# Tuning a nanobody against a Prevotellaceae metallohydrolase

The target is a D-Ala-D-Ala carboxypeptidase family metallohydrolase from Prevotellaceae, possibly just one domain of it. The site combines a helical surface with neighboring strands, and the binder is a 124-residue nanobody (VHH).

Target sequence: MLIAGYRSPQLNRKVGGAANSNHLTGCAVDIRTSGYEQAIVYAAILINYAKESQQEFDELLIERNRYGAVWVHFAVRPKDNRHRVNFINA

Starting nanobody: QVQLQESGGGLVQAGGSLRLSCAASGRDFEIWSMGWFRQAPGKEREFVATVFAALGIPVYADFVKGRFTLSRDNAKNMVYLQMNSLKPEDTAVYYCGALARVLIGGRYELRFYWGQGTQVTVSS

All structures and binding changes here are computational predictions, not observations. Numbering runs sequentially along each chain, without an antibody scheme. Each mutant is built on, and compared with, the best design so far, called the baseline.

## Asp28Thr/Ala54Val

Modeling suggests that, with Asp28Thr/Ala54Val, the binder gains affinity. In CDR2, Ala54 touches target Ile47 and Asn48 and makes a backbone hydrogen bond to Lys51. Valine gives up that bond but packs against all three. Binder Trp32 also settles onto target Ala44, Ile45 and Asn48, while Thr50 and Leu99 each lose a contact.

Position 28, in CDR1, has no stable contact either way, so fuller packing around 54 is the likelier, though unproven, explanation. This becomes the baseline.

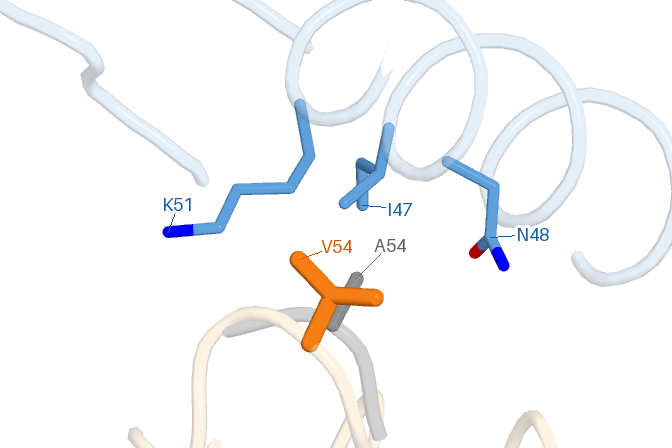
Ala54Val beside target Ile47, Asn48 and Lys51, with the old side chain gray, the new one orange and target residues blue. Only one of the repeated predictions is pictured each time, with dashes for its possible hydrogen bonds; some don't hold up in repeat predictions, and the text doesn't count them.

## Phe52Tyr

Let's talk about Phe52Tyr. It is predicted to hurt binding badly. Phe52, in CDR2, sits among target Ile40, Ala43, Ala44, Ile47 and Val85. Tyrosine keeps the helix contacts but loses Val85 on the strand. Its hydroxyl finds no hydrogen-bond partner on the target, and burying an unpaired polar group in such a greasy spot is probably costly. Phenylalanine stays.

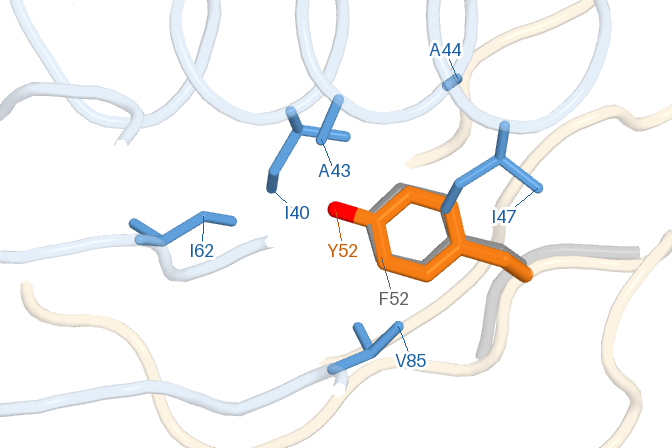
Phe52Tyr among target Ile40, Ala43, Ala44, Ile47, Ile62 and Val85.

## Leu55Glu/Pro58Ile/Tyr108Leu

Here is the call for Leu55Glu/Pro58Ile/Tyr108Leu: predicted binding is up. Leu55, in CDR2, lies against target Ile47 and Val85, whereas glutamate forms a salt bridge with Lys51. Binder Ile57 picks up Val85, covering some of what leucine leaves behind.

Positions 58 (CDR2) and 108 (CDR3) make no lasting contact before or after. The charge pair is the obvious candidate, but removing a proline could also reshape the loop. All three mutations join the baseline.

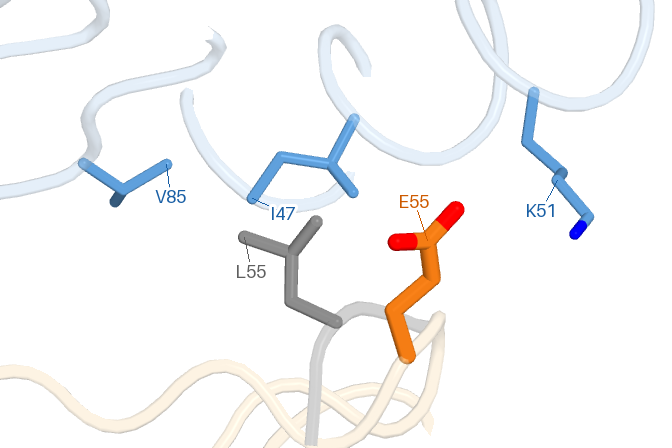
Leu55Glu near target Ile47, Lys51 and Val85.

## Val54Leu/Leu99Ile

Bottom line on Val54Leu/Leu99Ile: much poorer predicted binding. Leucine at 54 keeps target Asn48 and Lys51 but loses Ile47. In CDR3, isoleucine at 99 adds target Ile40 to the existing Val41 contact. These modest shifts hardly explain so large a drop. Both swaps move a side-chain branch point, so shape may matter, but either could be responsible. Neither is kept.

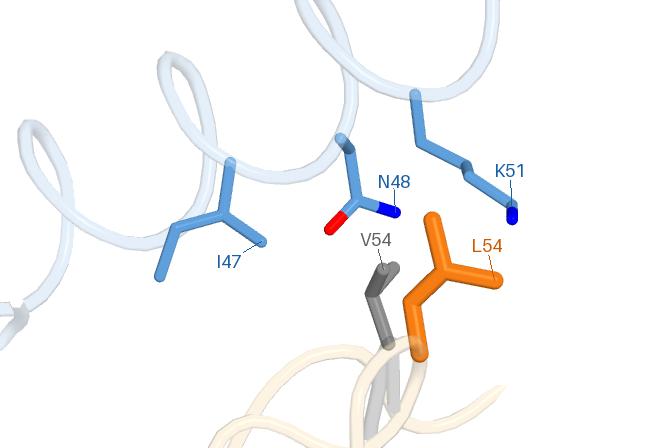
Val54Leu beside target Ile47, Asn48 and Lys51.

## Phe52Trp/Val59Ser

Next is Phe52Trp/Val59Ser, which diminishes modeled binding. Tryptophan keeps phenylalanine's helix contacts and reaches target Ile62, Val85 and Phe87 as well. Val59, in CDR2, rests on target Val85, Asn86 and Phe87. Serine keeps Phe87 but trades the remaining packing for a hydrogen bond to the Val85 backbone.

Touching more residues need not mean fitting better: the larger ring may crowd the site, or serine may cover the strand too poorly. The baseline stands.

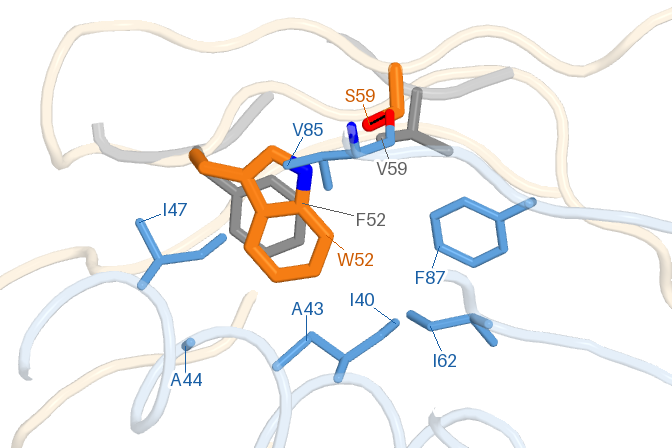
Phe52Trp/Val59Ser with target Ile40, Ala43, Ala44, Ile47, Ile62, Val85 and Phe87.

## Glu55Leu/Leu99Asn

The model suggests that Glu55Leu/Leu99Asn costs the binder affinity. Restoring leucine at 55 replaces the salt bridge to target Lys51 with packing on Ile47. Asn99 still touches target Val41, but sets a polar amide against a nonpolar side chain. Binder Trp114 also loses its hydrogen bond to target Glu37. Any of these could contribute, and the pair is dropped.

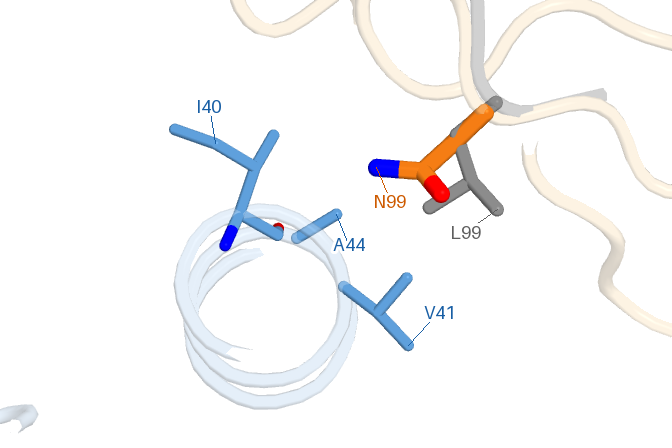
Leu99Asn near target Ile40, Val41 and Ala44.

## Phe52Tyr/Ile57Leu/Leu110Phe

Consider Phe52Tyr/Ile57Leu/Leu110Phe, which is expected to hurt binding severely. Tyrosine loses target Ile40 this time. In CDR2, Ile57 spans target Ile47 and Val85, while leucine holds only Val85. In CDR3, Phe110 touches target Ile45 just as leucine does, though binder Trp32 loses that residue. Phe52Tyr is very damaging alone, so this says little about the other two. Nothing carries forward.

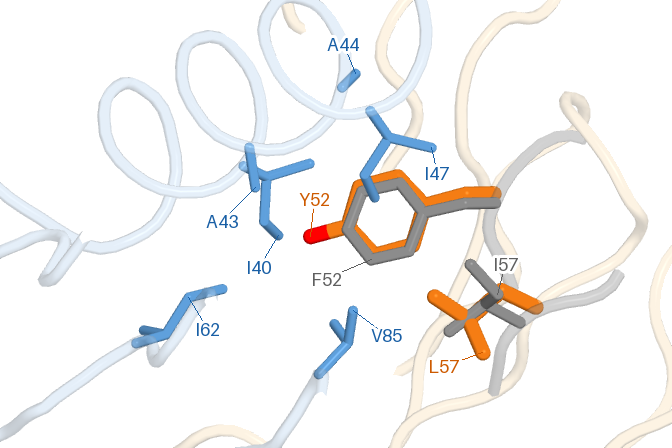
Phe52Tyr/Ile57Leu around target Ile40, Ala43, Ala44, Ile47, Ile62 and Val85.

## Phe52Trp/Glu55Asp/Leu99Ile

The call for Phe52Trp/Glu55Asp/Leu99Ile: computed binding is sharply down. Aspartate retains the charge but only grazes target Ile47 and Lys51, apparently too short to make the salt bridge. Trp52 adds target Val85 as binder Ile57 loses it, and Ile99 again adds target Ile40. The missing bridge is plausible as a cause, but the other two mutations also appear in earlier weaker mutants. The baseline is unchanged.

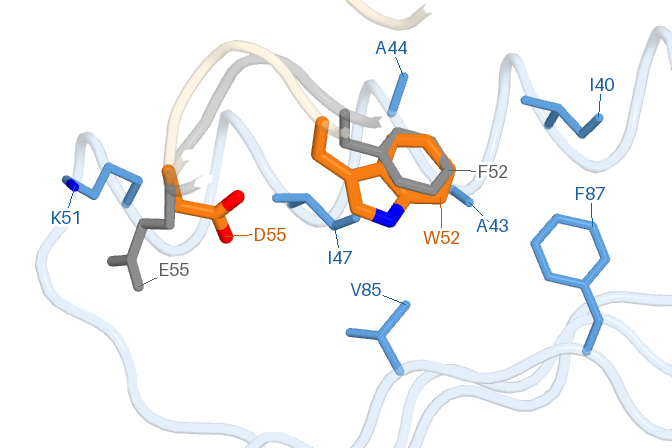
Phe52Trp/Glu55Asp with target Ile40, Ala43, Ala44, Ile47, Lys51, Val85 and Phe87.

## Phe52Ile

Bottom line on Phe52Ile: far poorer binding in the model. Isoleucine keeps target Ala43, Ala44 and Ile47 but no longer reaches Ile40. With only one mutation involved, the lesson is clearer: being hydrophobic is not enough here. A flat phenyl ring probably fills this space in a way a smaller, branched side chain cannot. Phe52 remains.

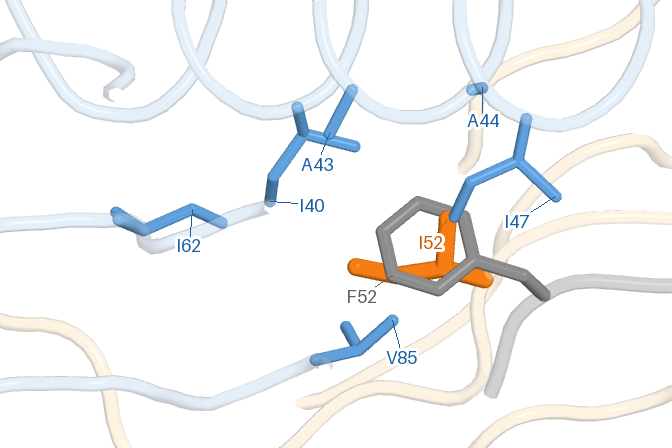
Phe52Ile among target Ile40, Ala43, Ala44, Ile47, Ile62 and Val85.

## Ser33Tyr

Now take Ser33Tyr, which enhances predicted binding. Serine, in CDR1, scarcely reaches target Ile40, while tyrosine packs against it. Elsewhere, binder Thr50 regains target Phe87, and framework residues Glu44 and Arg45 engage target Arg64 through a salt bridge and a backbone hydrogen bond. Binder Phe47 loses target Tyr36.

The gain belongs to this one mutation, probably because the ring covers nonpolar surface that serine leaves open. This is the new baseline.

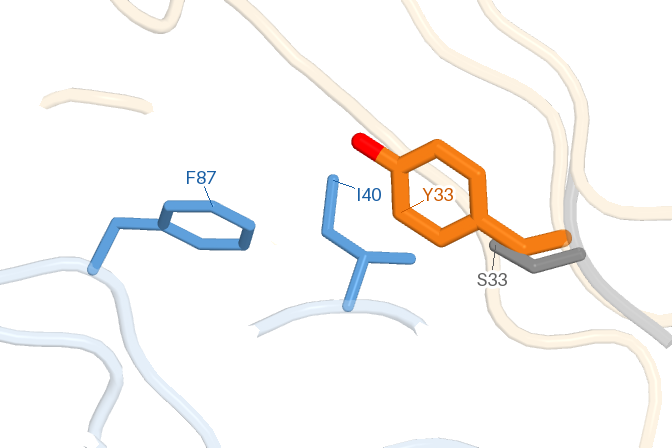
Ser33Tyr near target Ile40 and Phe87.

## Val54Ala/Val59Arg/Leu99Phe

Modeling suggests that Val54Ala/Val59Arg/Leu99Phe lowers affinity. Ala54 exchanges valine's packing for a backbone hydrogen bond to target Lys51. Arg59 likewise exchanges its strand packing for a bond to the target Val85 backbone. Phe99 leaves target Ile40, keeps Val41 and adds Ala44 and Ile45.

The whole binder shifts, and its Glu55 loses the Lys51 salt bridge, hydrogen-bonding to target His83 instead. The new polar contacts do not seem to repay the losses, so the baseline holds.

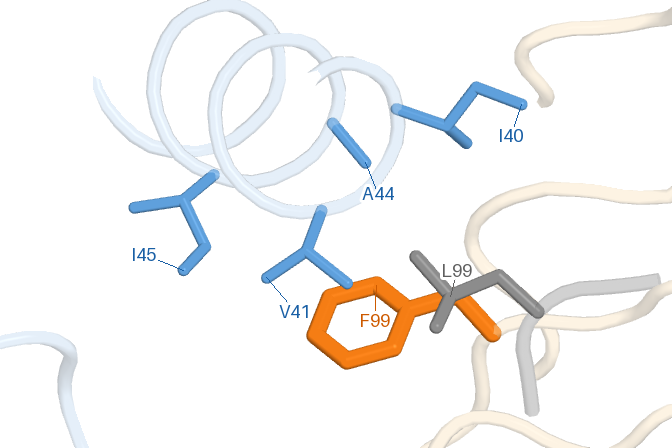
Leu99Phe near target Ile40, Val41, Ala44 and Ile45.

## Phe52Ile/Ile57Glu/Val59Ile

Let's look at Phe52Ile/Ile57Glu/Val59Ile. It hurts predicted binding. Ile52 retains only target Ile47, losing Ala43, Ala44 and Val85. Glu57 abandons target Ile47 and Val85 and merely brushes His83, while Ile59 keeps Val85 and Asn86 but loses Phe87. Binder Val54 also lets go of target Asn48 and Lys51. Thinner packing across CDR2 probably explains the drop, and the mutant is set aside.

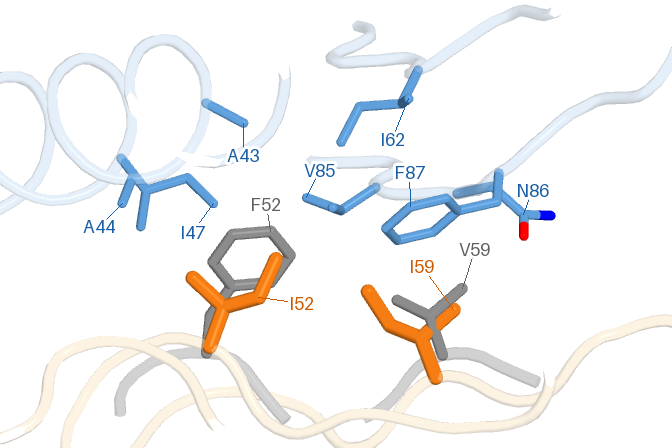
Phe52Ile/Val59Ile with target Ala43, Ala44, Ile47, Ile62, Val85, Asn86 and Phe87.

## Phe52Ile/Glu55Trp/Leu99Ile

The call on Phe52Ile/Glu55Trp/Leu99Ile: modeled binding is down steeply. Trp55 gives up the salt bridge but spreads over target Ile47, Ala50, Lys51, Phe57 and His83, and hydrogen-bonds to the Ile47 backbone. Ile52 loses target Ala43 and Ala44, while Ile99 touches the same residues as leucine. Whatever tryptophan offers at the edge, it does not rescue a mutant lacking the central phenylalanine. None of these is retained.

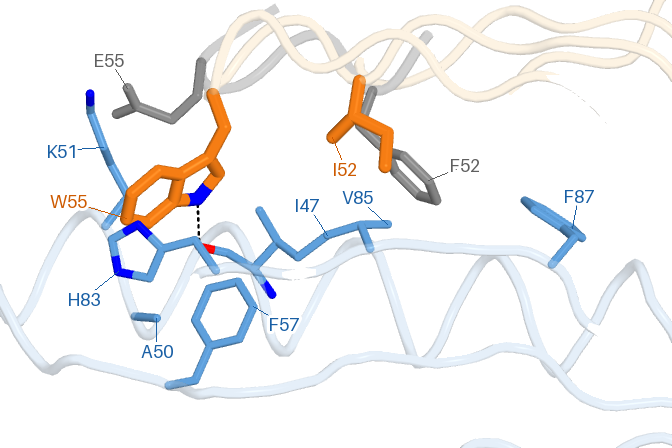
Phe52Ile/Glu55Trp with target Ile47, Ala50, Lys51, Phe57, His83, Val85 and Phe87.

## Tyr33Leu/Ile57Pro

Bottom line on Tyr33Leu/Ile57Pro: much weaker binding is expected. Leu33 keeps target Ile40 and adds Ala44, while Pro57 keeps Val85 but loses Ile47. Binder Val54 loses target Asn48, and the Glu55 salt bridge breaks. Proline restricts the backbone and may disturb CDR2, though losing the aromatic ring at 33 could matter too. The baseline stays.

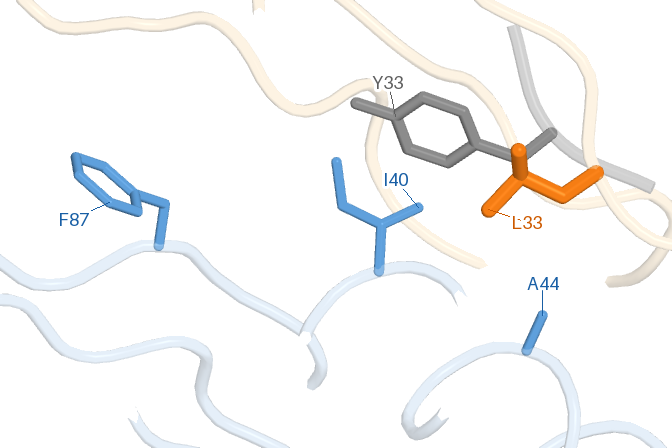
Tyr33Leu near target Ile40, Ala44 and Phe87.

## Glu55Lys/Ile57Pro/Leu110Phe

Here we have Glu55Lys/Ile57Pro/Leu110Phe, and computed binding is diminished. Lys55 puts a positive charge near target Lys51, with only a backbone hydrogen bond replacing the salt bridge. Pro57 again loses target Ile47, and binder Val54 again loses Asn48. Phe110 adds target Val41 to Ile45, while binder Trp32 loses the latter. Charge repulsion and loop distortion are both reasonable suspects. These mutations are discarded.

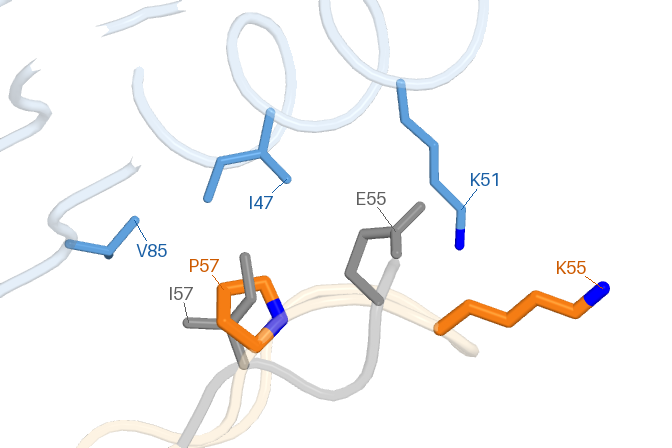
Ile57Pro/Glu55Lys beside target Ile47, Lys51 and Val85.

## Tyr33Thr/Val54Ala/Glu55Arg

Modeling suggests that, with Tyr33Thr/Val54Ala/Glu55Arg, the binder loses a great deal of affinity. No reliable pose emerges, so there are no new contacts to read. Chemically, the mutant shrinks the side chains covering target Ile40, Ile47 and Asn48, and reverses the charge facing Lys51. Undoing these together may leave too little to anchor the binder. The baseline is retained.

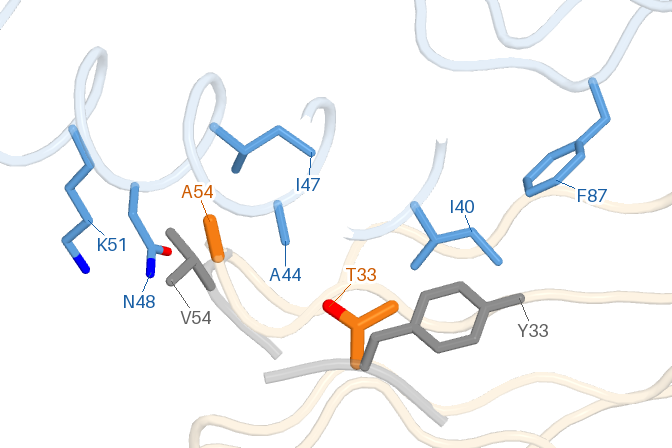
Val54Ala/Tyr33Thr laid onto the baseline's pose, with target Ile40, Ala44, Ile47, Asn48, Lys51 and Phe87.

## The resulting design

The best design is the Ser33Tyr mutant, carrying Asp28Thr/Ser33Tyr/Ala54Val/Leu55Glu/Pro58Ile/Tyr108Leu overall. It is predicted to bind far better than the starting nanobody, with a confidently modeled interface.

Final sequence: QVQLQESGGGLVQAGGSLRLSCAASGRTFEIWYMGWFRQAPGKEREFVATVFAVEGIIVYADFVKGRFTLSRDNAKNMVYLQMNSLKPEDTAVYYCGALARVLIGGRLELRFYWGQGTQVTVSS

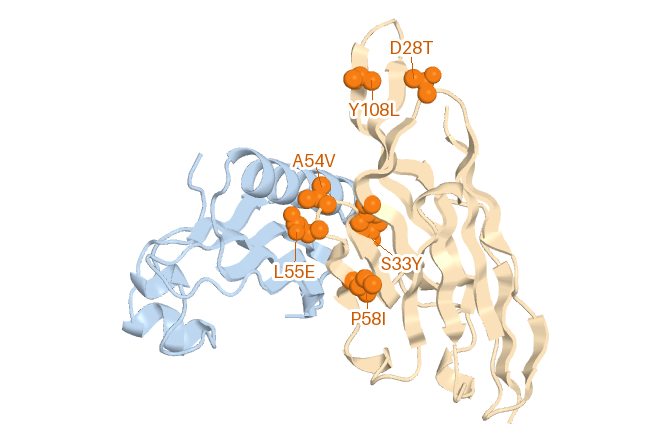
The final complex, with the target pale blue, the binder pale orange and side chains that differ from the start as orange spheres.

## What this target wants

The predictions favor well-fitted hydrophobic packing across the helix and strand, with charge pairs at the margins. Single mutations give the firmest evidence: keep phenylalanine at binder position 52, against target Ala43, Ala44, Ile47 and Val85, and prefer tyrosine to serine at 33, over target Ile40.

Combined mutations point, less certainly, to compact Val54 against target Ile47, Asn48 and Lys51, and to Glu55, which has both the charge and the reach for Lys51. They also favor nonpolar Ile57 between target Ile47 and Val85, Val59 along the strand, and Leu99 on target Ile40 and Val41.

Binder Trp32, Leu110 and Phe112 cover more of the helix. In the framework, Phe37 and Phe47 meet target Tyr36 and Phe87 respectively, Glu44 pairs with target Arg64, and Trp114 hydrogen-bonds to target Glu37. These look worth preserving, though none is tested alone.

Above all, the predictions argue against adding a hydroxyl or removing the ring at 52. With less certainty, they disfavor tryptophan there, a shorter or positive side chain at 55, proline at 57, and polar replacements at 57, 59 or 99. Extra contacts alone do not signal better predicted binding at this site.